Designing an antibody against the sulfurtransferase TusA

The target is the sulfurtransferase TusA from Pseudomonadota: MTEHLLDARGLTCPLPILRARKQLKLLEAGQCLTVLATDPSARRDFPSFCAQTGQRLVEESCDADGVLRFVIEKGA

The starting antibody Fv has a heavy chain (HC) and a light chain (LC), each numbered sequentially: VH: EVQLQQSGAELVRPGALVKLSCKASGFTFEFYFTHWVKQRPEQGLEWIGRILLDDGDTIYDPKFQGKASITADTSSNTAYLQLSSLTSEDTAVYYCARRVYSEDEYNKFYWGQGTSVTVSS VL: DIQMTQSPASLSVSVGETVTITCRASENIYNDLAWYQQKQGKSPQLLVYAASNLADGVPSRFSGSGSGTQYSLKINSLQSEDFGNYYCQHDYFLYPWTFGGGTKLEIK

All structures and binding effects described here are predictions from computer models of the interface, not measurements.

The first variant combines HC F33Y with LC Y30F and D32Y, and is expected to hurt binding. HC Y33 still rests against target L18, and LC F30 against target R44. The larger change is in CDR-L1 at position 32, where tyrosine gives up the salt bridge to target R44 and hydrogen bonds to target D39 and the C13 backbone instead. LC E27 picks up R44, but HC D54 loses target K22, so the new contacts may not repay the lost charge pairing. The starting design remains the running best.

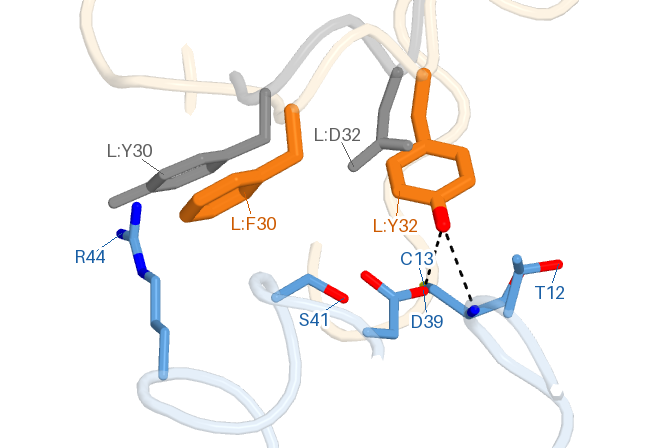
LC D32Y and Y30F near target C13, D39 and R44, with the old binder laid onto the new pose, old side chains in gray, new ones in orange and target residues in blue. Only one of the repeated predictions is pictured each time, with dashes for its possible hydrogen bonds; only those that persist from model to model count as bonds in the text.

Pairing HC E30I with LC Y30K is predicted to destabilize the complex greatly, and no reliable binding pose emerges. Isoleucine cannot keep the salt bridge from HC E30 to target R19, while lysine brings a positive charge to where LC Y30 lay against target R44. Both mutations plausibly suit these arginines poorly, and neither is kept.

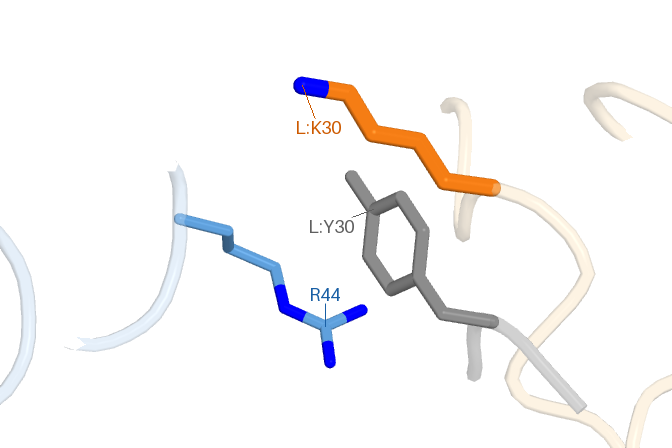
LC Y30K beside target R44.

HC F31I with LC L94I is also expected to hurt badly, leaving the placement of the antibody uncertain. In the running best, HC F31 in CDR-H1 covers target L15, L18 and R19, and LC L94 in CDR-L3 meets target S48 and F49. Isoleucine is hydrophobic too, but it branches close to the backbone, so the problem may be one of shape.

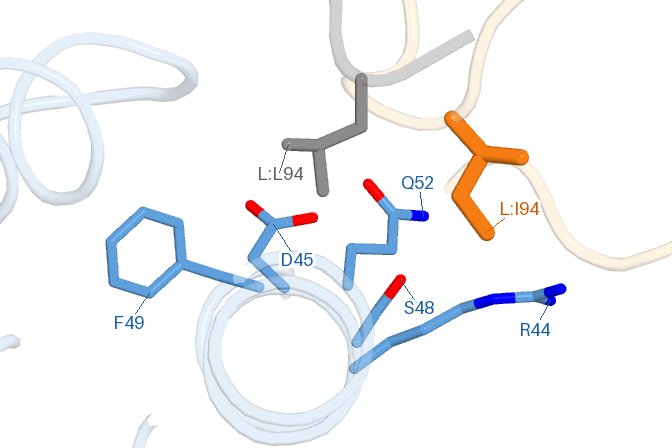
LC L94I with target D45, S48 and F49.

A large destabilization is predicted for HC E30A, D54K and S102W, which yield no dependable pose. The first two remove the acids paired with target R19 and K22, and D54K risks setting lysine against lysine. The third puts a bulky ring where serine only grazed target L15. Repulsion or crowding could each contribute.

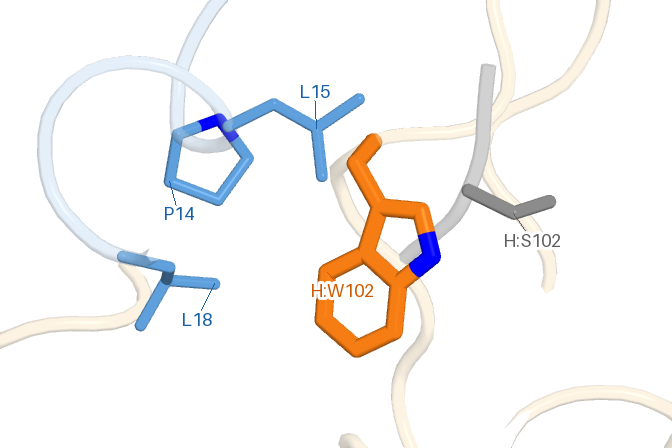
HC S102W near target P14, L15 and L18, with the variant laid onto the earlier design's pose.

Combining HC D57S with LC Y30F and F93Y is expected to hurt substantially, and the model cannot settle on a pose. Serine lacks the charge with which HC D57 held target R21. The LC mutations look mild, but F93Y adds a hydroxyl to a ring lying on target C13, P14 and I17, a nonpolar patch that may offer it no partner.

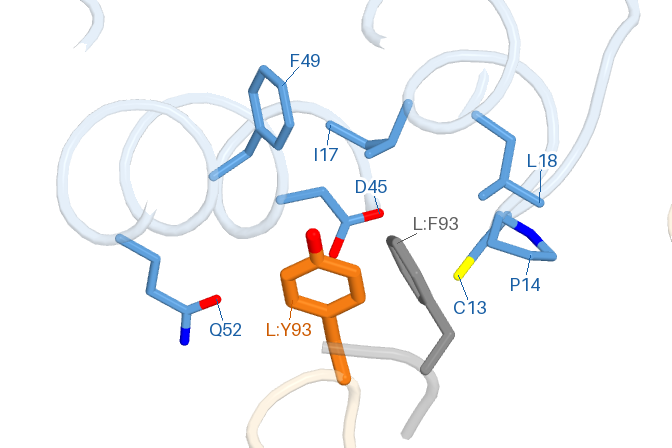
LC F93Y near target C13, P14 and I17, with the variant laid onto the earlier design's pose.

The variant with HC E30G, HC D55P and LC Y30W is predicted to destabilize the complex. LC W30 stays against target R44, but glycine abandons target R19, and proline loses the salt bridges that D55 in CDR-H2 made with target R21 and K25. The antibody shifts, taking HC F31 off target L15 and HC F33 off target L18. The acids may therefore help position their hydrophobic neighbors.

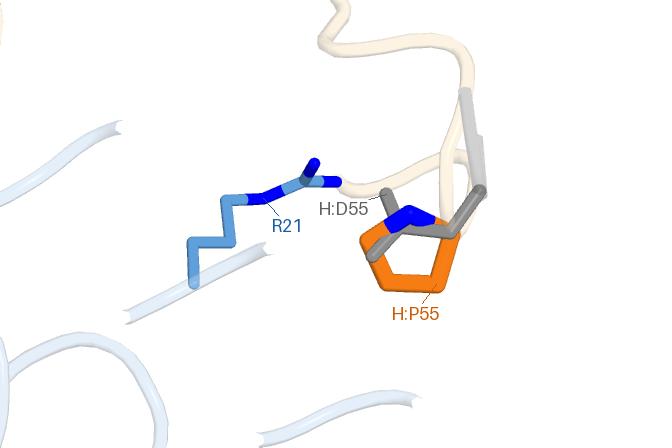
HC D55P and target R21, with the old binder laid onto the new pose.

HC D54M, D55E and S102Q, together with LC F93W, are expected to hurt. The pose moves, and none of the new HC side chains holds a lasting contact. Even E55, which keeps the negative charge, no longer pairs with target R21 or K25. LC W93 retains target I17 but leaves C13 and P14, suggesting that size and reach matter alongside chemical class.

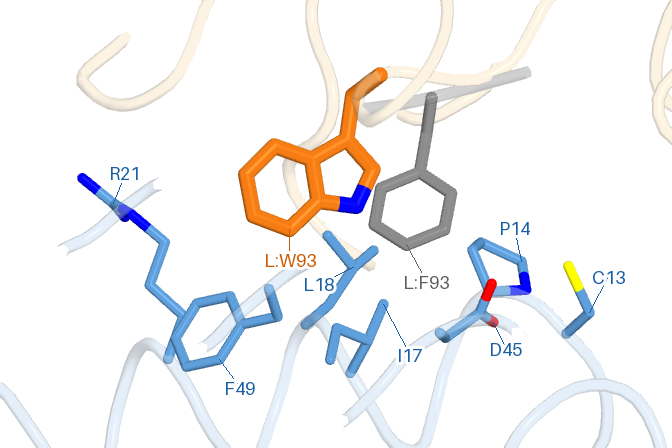
LC F93W among target C13, P14 and I17.

Destabilization is also predicted for HC F33W with LC Y30F and D32R. HC W33 remains on target L18, while LC F30 moves to target P40 and S41. The reversed charge at LC 32 trades target R44 for a salt bridge with target D39. As in the first variant, LC E27 takes up R44 and HC D54 loses target K22, so reaching toward D39 again appears to be a poor exchange.

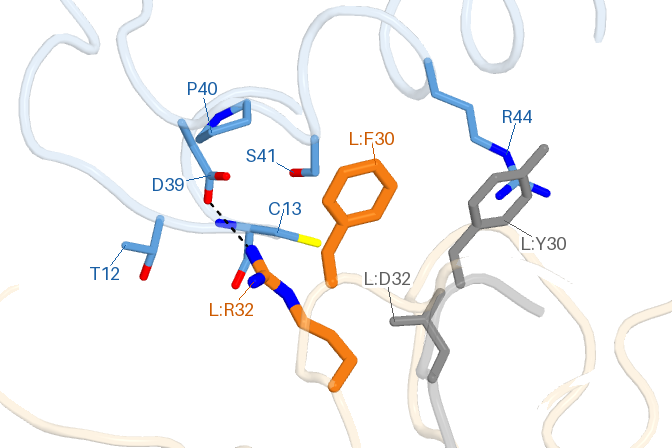
LC D32R and Y30F with target C13, D39, P40, S41 and R44.

HC Y101F and LC F93V together are expected to hurt greatly, and give no trustworthy pose. The original rings both touch target P14, with HC Y101 in CDR-H3 also reaching target L18. Y101F removes only a hydroxyl, whereas F93V removes the whole ring covering target C13, P14 and I17. The latter is the likelier cause, although the pair cannot be separated here.

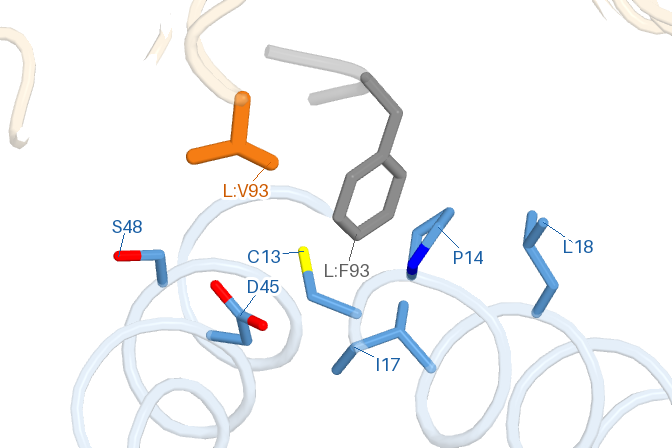
LC F93V near target C13, P14 and I17, with the variant laid onto the earlier design's pose.

Introducing HC L52E, D55S and D57G along with LC L94P is predicted to be strongly destabilizing, with no credible pose. CDR-H2 loses the aspartates that paired with target R21 and K25, and a glutamate at position 52, previously at the fringe of R21, apparently cannot compensate. Proline also restricts the CDR-L3 backbone beside target S48 and F49. The running best is still the starting design.

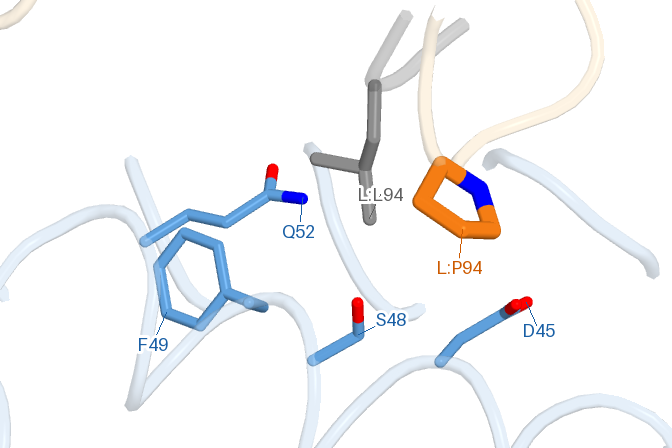
LC L94P beside target S48 and F49.

The pair HC T34Q and Y101A is expected to help. Position 34 has no persistent target contact before or after. Alanine at 101 keeps target P14 and gives up L18, while HC Y106 gains contact with target P14, HC E103 with target L15 and HC L52 with target R21. Removing the tyrosine may let the loops settle differently, though an indirect effect of Q34 is also possible. Both mutations enter the running best.

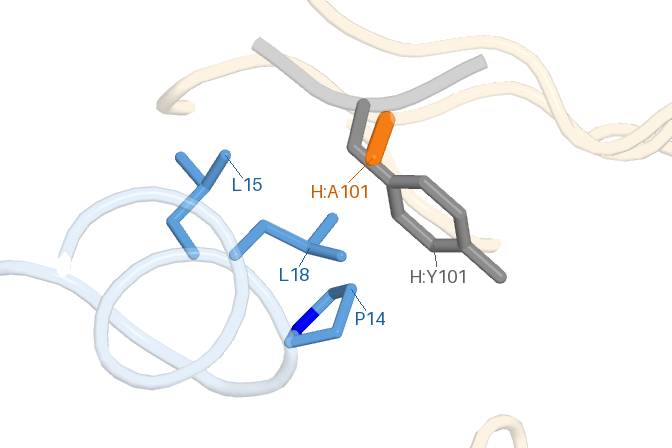
HC Y101A with target P14, L15 and L18.

On this new background, HC D55P with Y106W is predicted to destabilize the complex. Tryptophan extends from target P14 to L18, but proline again forfeits the salt bridges to target R21 and K25. The antibody slides, so that HC E30 switches from target R19 to K25 and HC F31 leaves target L15 and L18. Both variants containing D55P move the pose, which points to D55 as an anchor.

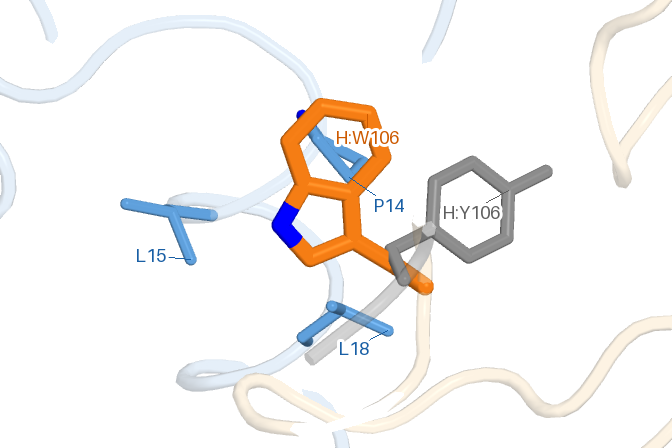
HC Y106W near target P14, L15 and L18, with the old binder laid onto the new pose.

Stabilization is predicted for HC R99Q, A101F and Y106H, all in CDR-H3. Phenylalanine spreads across target P14, L15 and L18, where alanine reached only P14, and H106 gives up the tyrosine's contact with P14. Position 99 stays off the target, but losing its positive charge may suit this basic surface. All three mutations are carried forward. That F101 is tolerated here adds to the suspicion that LC F93V caused the earlier loss.

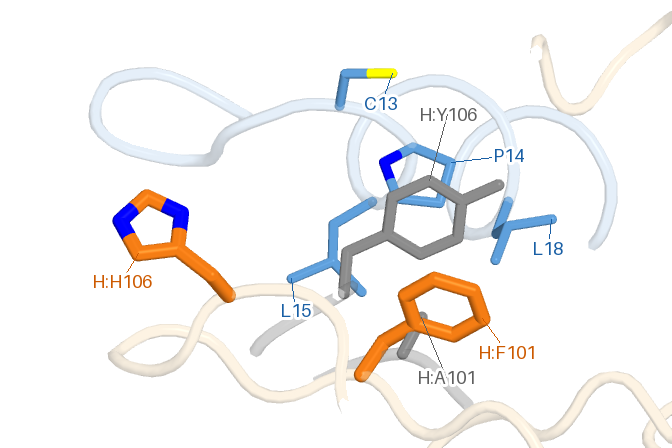
HC A101F and Y106H near target C13, P14, L15 and L18.

HC F101N with LC Y92W is expected to hurt considerably. Asparagine keeps only target L18, and its polar amide is probably a poor match for this nonpolar patch. LC W92 preserves the tyrosine's contacts with target R44 and D45, including the hydrogen bond, and adds target S48. However, LC F93 and L94 both lose D45, so the larger ring may also disturb its own loop.

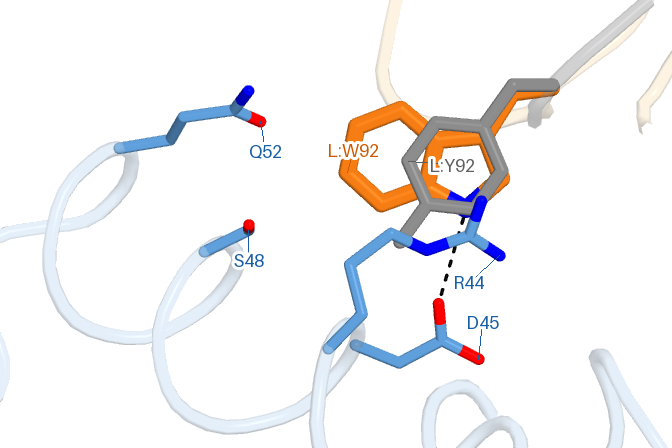
LC Y92W with target R44, D45 and S48.

The complex is predicted to be less stable with HC L52F and LC Y95G. Phenylalanine adds target R21 to the leucine's contact with L18, and glycine removes a side chain that only brushed target S48 and Q52. Meanwhile, LC Y92 and F93 fit less closely against target D45, and HC F101 leaves target L15. A more flexible CDR-L3 or a crowded CDR-H2 could be responsible.

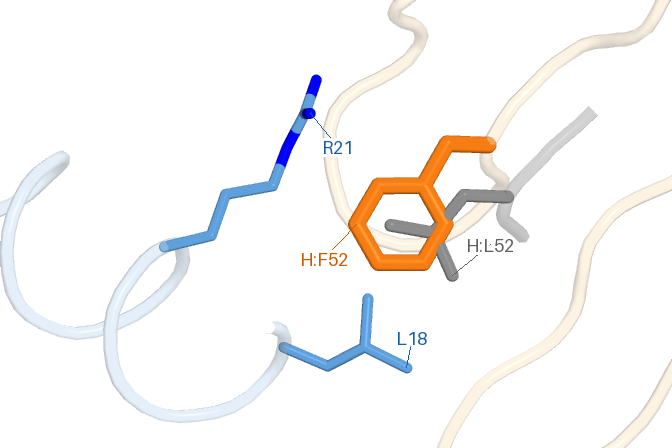
HC L52F beside target L18 and R21.

Next, HC Y32E with LC Y30D, Y95S and W97Y is expected to help. LC D30 replaces a ring lying against target R44 with a salt bridge, joining LC D32 at that arginine. The other new side chains make no sustained target contact, and HC F101 actually loses target L15 and L18. The added charge pair is the most direct explanation, though it is not tested alone. This variant becomes the running best.

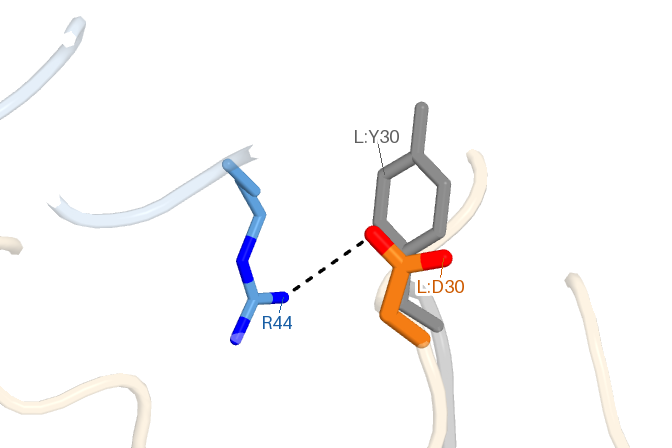
LC Y30D beside target R44.

HC E30Q and E103M, combined with LC Y92N, are predicted to destabilize the complex severely. Both glutamates formed salt bridges with target R19, which their neutral replacements cannot do, although M103 still touches target L11. LC N92 barely reaches target R44 and D45 and loses the hydrogen bond to D45. Weakening both sites at once probably explains the size of the loss.

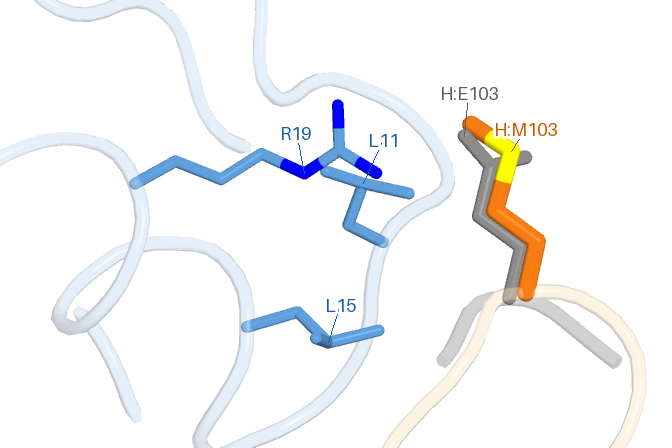
HC E103M with target L11, L15 and R19.

The combination of HC F33I and D55W is expected to hurt. Isoleucine only skims target L18, where phenylalanine sat firmly. Tryptophan lies across target L18, R21 and K22, but the salt bridges from position 55 disappear, HC D54 loses target K22 and the pose shifts. Added bulk seems a poor substitute for charge here, and the running best is unchanged.

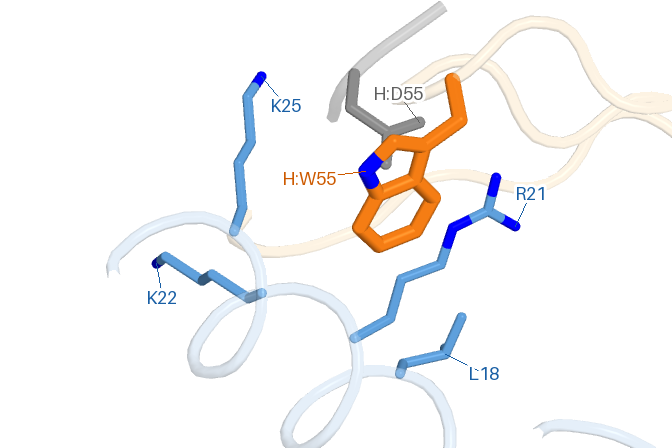
HC D55W among target L18, R21, K22 and K25.

The best design overall is predicted to form a far more stable complex than the starting antibody. It carries HC Y32E, T34Q, R99Q, Y101F and Y106H, with LC Y30D, Y95S and W97Y: VH: EVQLQQSGAELVRPGALVKLSCKASGFTFEFEFQHWVKQRPEQGLEWIGRILLDDGDTIYDPKFQGKASITADTSSNTAYLQLSSLTSEDTAVYYCARQVFSEDEHNKFYWGQGTSVTVSS VL: DIQMTQSPASLSVSVGETVTITCRASENIDNDLAWYQQKQGKSPQLLVYAASNLADGVPSRFSGSGSGTQYSLKINSLQSEDFGNYYCQHDYFLSPYTFGGGTKLEIK

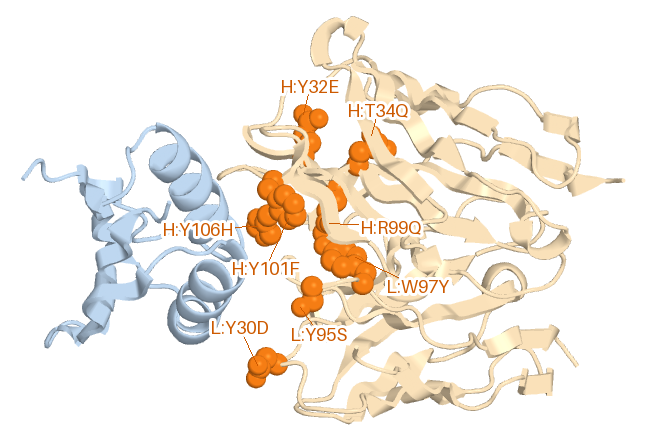
The final complex, with the target in pale blue, the antibody in pale orange and side chains that differ from the start as orange spheres.

For this target, the predictions favor acidic side chains surrounding a hydrophobic center. HC E30 and E103 pair with target R19, HC D54 with K22, HC D55 with R21 and K25, and HC D57 with R21. On the other side, LC D30 and D32 pair with target R44.

In the center, the favored residues are phenylalanines: HC F31 and F33 around target L18, HC F101 at target P14, and LC F93 over target C13, P14 and I17. Position HC 101 has some latitude, since alanine also appears in an improved variant. LC Y92 supplies a ring and a hydrogen bond at target R44 and D45, and LC L94 fits against target S48 and F49.

The predictions discourage neutralizing or reversing the interface acids, replacing HC D55, placing a positive charge near target R44, and resizing the rings at HC 31, HC 33, LC 92 or LC 93. Because every variant combines several mutations, these preferences are inferred from recurring patterns and remain uncertain for any single position.